Side-chain replacements in a minibinder against Taw2

The starting design is a 65-residue, three-helix minibinder that rests its second and third helices against Taw2, a tRNA wyosine derivatives biosynthesis protein from Euryarchaeota. All structures and binding changes described here are computational predictions, not measurements.

Target sequence: MAHKFNPKDMQRLDSPERRKILPPEETLNMIGVTNNDIFIDIGCGIGYFSIPASKSVGIKGKVYALDTSSEMIQELERRISENKITNIETIISDPYDFKLNSDIGTFAFMANVLHEIDEKEIFLKETYRVLKKEGTLCIIEWQKKETERGPPLEERLSNDEIKELLKITDFKLNSIYPIGEFFIAYLSKKI

Starting design: MKMKYERVIRETQRSYDRGLISREKFEELRGSAISAYEYFEAGRLSYDDAEWILLDVMFYLELLQ

In silico complex, binder last:
């Protein structure tokens, strides 16, 4: 087996430098996450967005934090316990089976996930299934332009590619917001 | 990713050779970079997450300059 990540390695995924570039609380506020939301964090990692989201949705709201990596989920569970958070439920999911009931979420969220998904249409159909009618989907992705960091340009998604994917999976795109110099948020609604 | 990893390895070694970091810190930073790269190559860590780890190591080293 390859080496397991130790706690110090995992902690590097939530760093002051990342928070300057992609500030989680400001981002969640800008995209409209609020009290009583049922927030689905798709590709949650160690909880970079899930943990702040648990505060944004409040005690009557809930976060479902999904990742395919058992290592990421294990670290998130440790952080949940350490911070005494009560409204996050973790799920070790499959890429195309979120292991959630249909029509459960009010807000689905994926940050820097979609560009790495092979069957993007199937993935977004699963996202659609777990959202309530009129639920919001937020996709955050790298801008498709030359940048000093991020995946190779050819692996990034263009606005047109994301718009087409949303259209064919029955999401109505409402808003596009740049986030700093590197990212774009796409806000859509389940039709 | 290989070039970003190789840069981090070089700069970590350079900082140690110049006496800017202890042997313990050197092993920690080098270990983090190796683990991030090996997990990425094995498909167990996304490009973005591997890059964030490598970037965190580099930010630390840059503060020593």

Binder helix 2 lies along the target's N-terminal stretch, meeting Phe5, Lys8, Asp9 and Arg12. Helix 3 touches target Arg12, Leu13, Arg18 and Ile21, and also reaches Asn112, Glu116, Trp142 and the loop from Arg149 to Pro152. Each candidate is made from, and compared with, the best design so far, called the template.

1. The first replacement is aspartate 48 to threonine, in helix 3. The aspartate touches target Asn112 and hydrogen-bonds to Trp142, close to Glu116. The modelled interface improves, and this candidate becomes the template. Threonine keeps the Asn112 and Trp142 contacts, while binder Trp52 gains one with target Leu13. The likely benefit is removing a negative charge beside Glu116 without giving up the hydrogen bond.

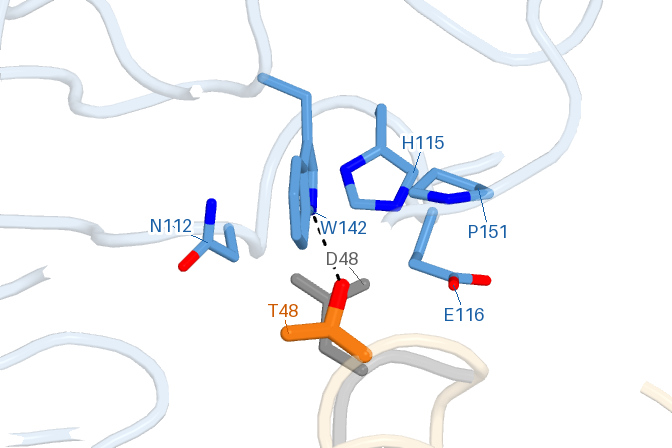
Aspartate 48 to threonine, with the old side chain gray, the new one orange, and target residues including Asn112, Glu116 and Trp142 blue. Each close-up shows one of several predicted models, with close polar atoms joined by dashes; some don't hold up in repeat predictions, and the text doesn't count them.

2. Arginine 14 to lysine changes a helix 1 residue that has no lasting contact with the target. Computed binding is essentially unchanged, and the template stays. Lysine makes no lasting contact either, as might be expected of a conservative exchange away from the interface.

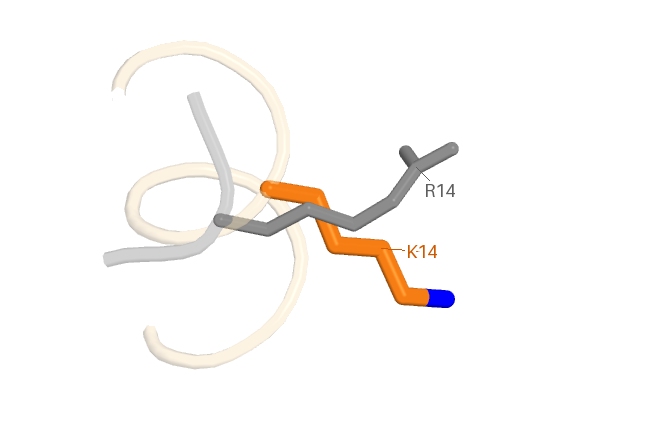
Arginine 14 to lysine, with no target residue near enough to show.

3. This candidate combines serine 46 to arginine with tyrosine 47 to asparagine. The serine, in the loop before helix 3, grazes target Glu116, and the tyrosine lies against Gly150, Pro151 and Pro152. The modelled interface deteriorates sharply, and both are dropped. Arg46 reaches target Gly43 and forms a salt bridge with Asp67, but Asn47 sits against Glu116 instead of the prolines, and binder Thr48 loses target Trp142. The lost ring packing may outweigh the new salt bridge, though the two effects cannot be separated.

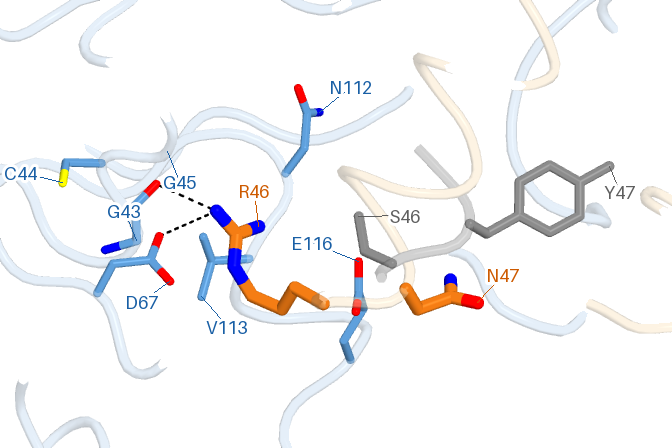
Serine 46 to arginine and tyrosine 47 to asparagine, with target Gly43, Asp67 and Glu116.

4. Glutamate 28 to aspartate, in helix 2, accompanies threonine 48 to aspartate. The glutamate forms salt bridges with target Lys8 and Arg12, and the threonine touches Asn112 and Trp142. Computed binding goes down, so the template stands. Asp28 keeps only the Arg12 bridge. Asp48 hydrogen-bonds to target His115 and Trp142 but returns a negative charge to the neighborhood of Glu116, a plausible cause given the first candidate.

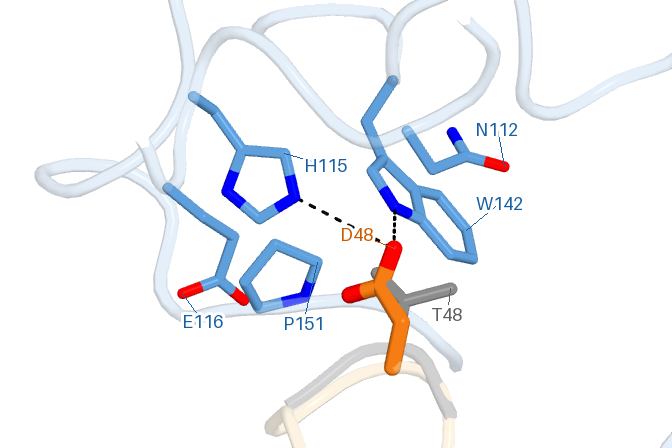
Threonine 48 to aspartate, with target Asn112, His115, Glu116 and Trp142.

5. Next come glutamate 38 to tryptophan and threonine 48 to histidine. The glutamate, in helix 2, touches target Ala2, while the threonine hydrogen-bonds to Trp142. The pair is predicted to destabilize the complex greatly and is not kept. The binder shifts, with Trp38 against target His3 and His48 against Gly43, Val113 and Glu116, and binder Tyr47 loses target Gly150. Histidine may fit the threonine's site poorly, but either replacement could be responsible.

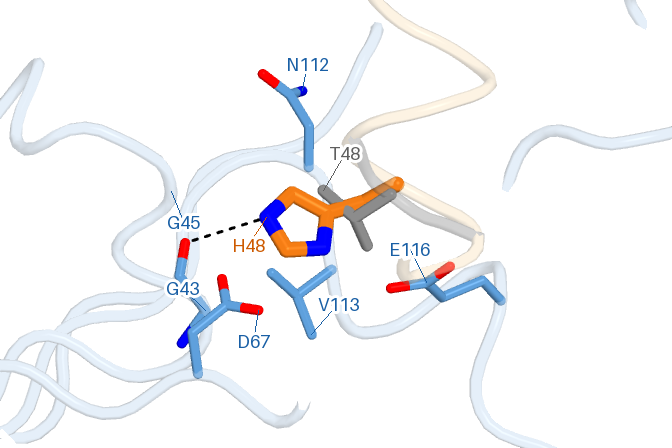
Threonine 48 to histidine, with the old binder laid onto the new pose near target Gly43, Val113 and Glu116.

6. Threonine 48 to tryptophan is paired with glutamate 51 to tyrosine, both in helix 3. The threonine sits against target Asn112 and Trp142, and the glutamate touches Arg149 and hydrogen-bonds to the Gly150 backbone. Computed binding falls steeply, and neither is retained. Trp48 spreads onto target Arg18, Ile21 and Phe183, while binder Trp52 loses Leu13 and Phe183, and Tyr51 lacks the backbone hydrogen bond. The two tryptophans may compete for one surface, and the missing bond may add to the cost.

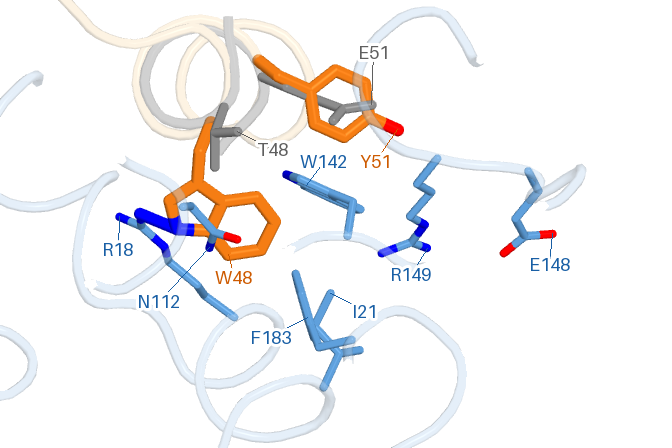
Threonine 48 to tryptophan and glutamate 51 to tyrosine, with target Arg18, Ile21, Trp142, Arg149 and Phe183.

7. Glutamate 38 to tryptophan now appears alone, replacing the side chain that touches target Ala2. It is expected to hurt badly, and the template is unchanged. The tryptophan finds no stable partner, and losing so small a contact hardly explains so large an effect. This replacement could by itself account for the fifth candidate's result, which leaves the effect of His48 unresolved.

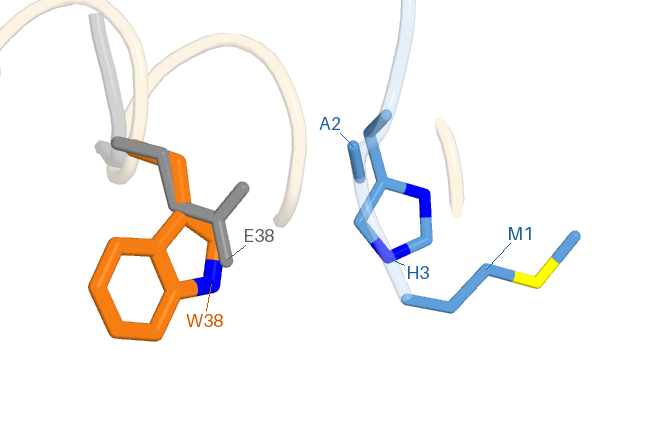
Glutamate 38 to tryptophan, beside target Met1, Ala2 and His3.

8. Aspartate 56 to tyrosine alters a helix 3 residue that touches target Ser15 and forms a salt bridge with Arg12. The modelled interface deteriorates severely, so the aspartate stays. Tyrosine still hydrogen-bonds to Arg12 but cannot pair with its charge. Binder Ser32 also loses that arginine, and binder Glu28 its bridge to target Lys8. A bulky neutral ring probably disturbs the polar network here.

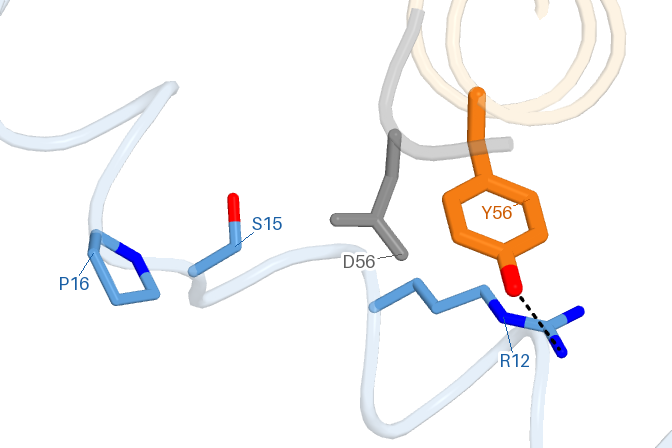
Aspartate 56 to tyrosine, with target Arg12, Ser15 and Pro16.

9. Isoleucine 34 to glutamate, in helix 2, comes with threonine 48 to aspartate. The isoleucine rests on target His3, and the threonine on Asn112 and Trp142. Together they are predicted to destabilize the complex and are set aside. Glu34 holds no steady contact, although binder Ser35 picks up His3. Asp48 again sits near target Glu116, and binder Trp52 again loses Leu13, so charge repulsion is a likely contributor.

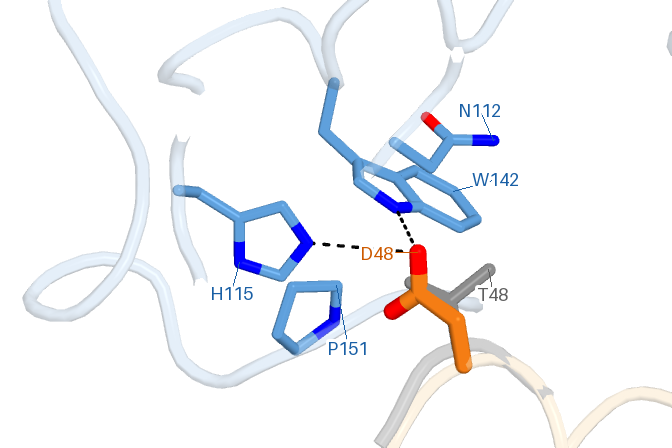
Threonine 48 to aspartate, with target Asn112, His115, Trp142 and Pro151.

10. Tyrosine 47 to methionine replaces the ring at the start of helix 3 that lies on target Gly150, Pro151 and Pro152. Computed binding goes down, and the tyrosine is retained. Methionine keeps the backbone hydrogen bond to target Glu116 but leaves the proline loop, and binder Thr48 loses target Trp142. The Asn47 candidate shows the same pattern, suggesting that a flat aromatic ring suits these prolines and helps position its neighbor.

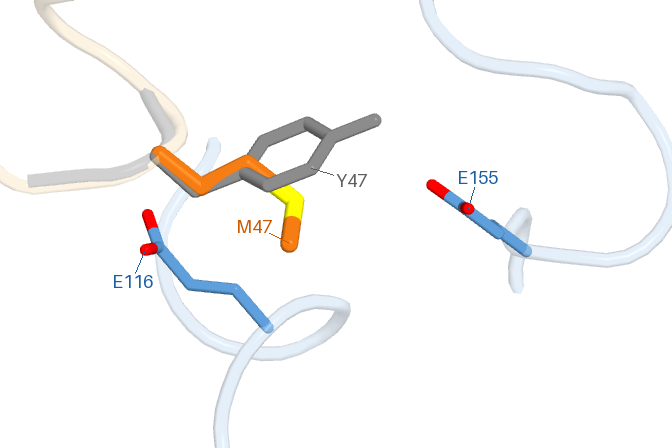
Tyrosine 47 to methionine, with the old binder laid onto the new pose near target Glu116 and Glu155.

11. Leucine 64 to alanine shortens a residue at the end of helix 3 that has no persistent target contact. The replacement is expected to help, and it enters the template. Alanine has no such contact either, though binder Phe59 now touches target Pro16. Any effect is presumably indirect, and the contacts do not settle its cause.

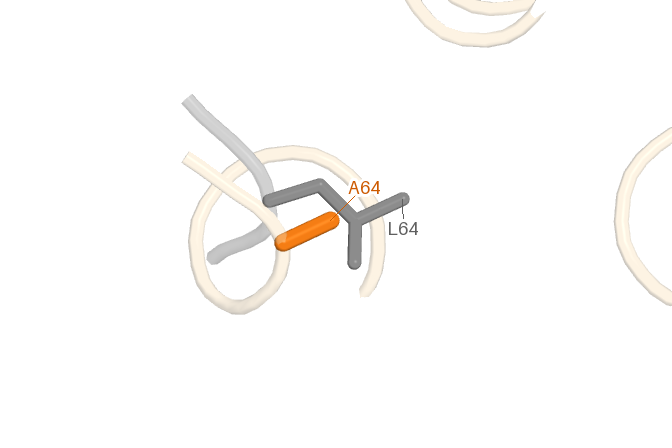
Leucine 64 to alanine, with no target residue near enough to show.

12. Serine 35 to valine, in helix 2, is combined with phenylalanine 59 to tyrosine, in helix 3. The serine touches target Phe5, and the phenylalanine Pro16. The pair is predicted to stabilize the complex, and both are carried forward. Val35 covers target His3, Lys4 and Phe5, while Tyr59 spans Pro16 and Glu17. Broader packing at either site could explain the gain, so neither can be credited alone.

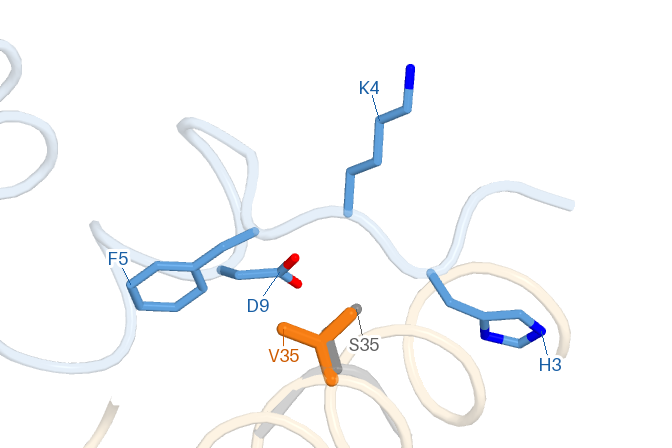
Serine 35 to valine, with target His3, Lys4, Phe5 and Asp9.

13. This candidate carries glutamate 27 to methionine and tyrosine 60 to glutamine. The glutamate, in helix 2, has no regular target partner, and the tyrosine, in helix 3, only brushes target Arg12. Computed binding drops sharply, and the template stands. Met27 remains out of steady contact and Gln60 still skims Arg12, while binder Trp52 loses target Leu13. These modest differences do not explain the size of the loss.

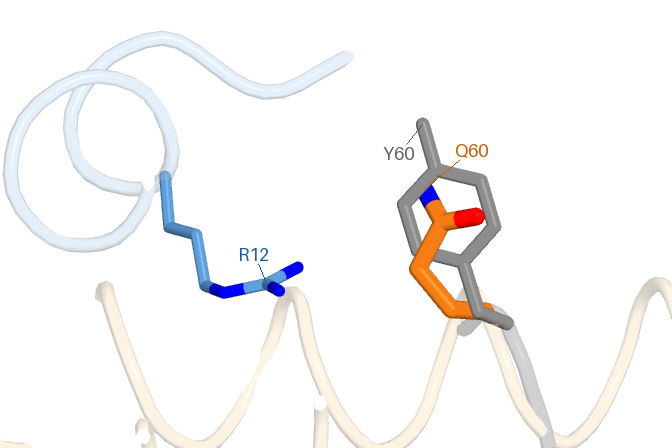
Tyrosine 60 to glutamine, beside target Arg12.

14. Glutamate 28 to aspartate, now on its own, shortens the side chain that pairs with target Lys8 and Arg12. The modelled interface is about as good as before, and the template keeps glutamate. Aspartate holds both salt bridges here, so charge seems to matter more than length. This points to Asp48 as the fourth candidate's liability, although the templates differ.

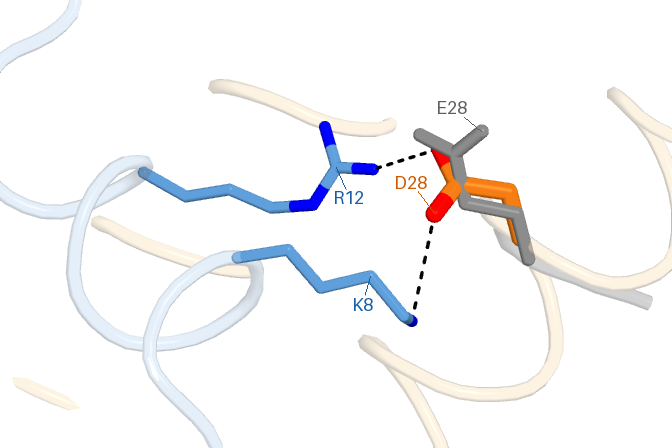
Glutamate 28 to aspartate, with target Lys8 and Arg12.

15. Aspartate 56 to leucine puts a hydrophobic side chain of similar size where the aspartate meets target Arg12 and Ser15. It is predicted to destabilize the complex strongly and is discarded. Leucine touches target Arg12 and Glu17 without a salt bridge, and binder Ser32, Thr48 and Trp52 each lose some packing. Since tyrosine and leucine both fare poorly, the negative charge is probably what this position needs.

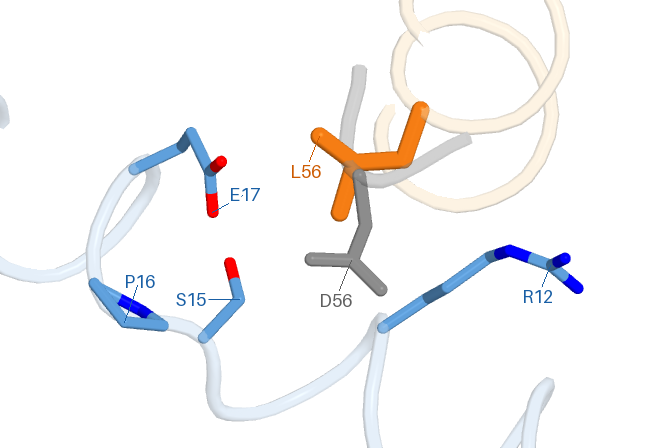
Aspartate 56 to leucine, with target Arg12, Ser15, Pro16 and Glu17.

The best design overall is candidate 12, which carries aspartate 48 to threonine, leucine 64 to alanine, serine 35 to valine and phenylalanine 59 to tyrosine. Its computed binding is far better than that of the starting design, and its interface is predicted with confidence.

Final design: MKMKYERVIRETQRSYDRGLISREKFEELRGSAIVAYEYFEAGRLSYTDAEWILLDVMYYLELAQ

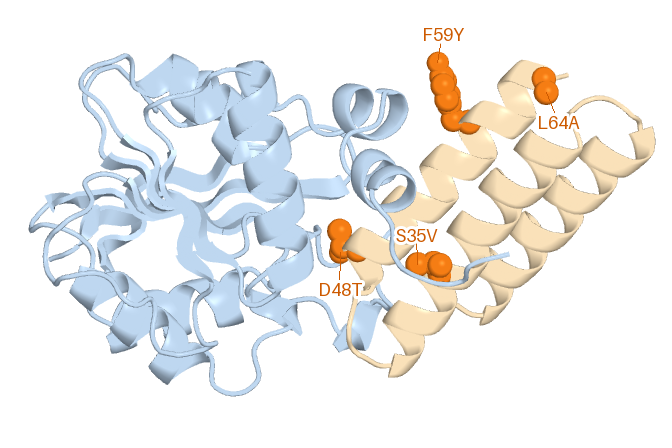
The final complex, with the target pale blue, the binder pale orange, and side chains that differ from the start as orange spheres.

The predictions favor a binder that meets target Lys8 and Arg12 with acidic side chains: aspartate at 56, and either glutamate or aspartate at 28. They favor tyrosine at 47 against the target's proline loop, and small, neutral threonine at 48 to hydrogen-bond to target Trp142. Valine at 35 and tyrosine at 59 are favored as a pair, and alanine at 64 for unclear reasons. Binder Tyr39, Leu45, Trp52 and Ile53 together cover target Phe5, Leu13, Ile21 and Phe183, and binder Ser32 hydrogen-bonds to Asp9 and Arg12, although no candidate tests these positions.

The predictions disfavor a negative charge at binder position 48, a neutral replacement at 56, loss of the ring at 47, and tryptophan at 38. Bulky residues at 48, and the changes tried at 27, 34, 46, 51 and 60, appear only in unfavorable pairs, so they call for caution without being individually ruled out.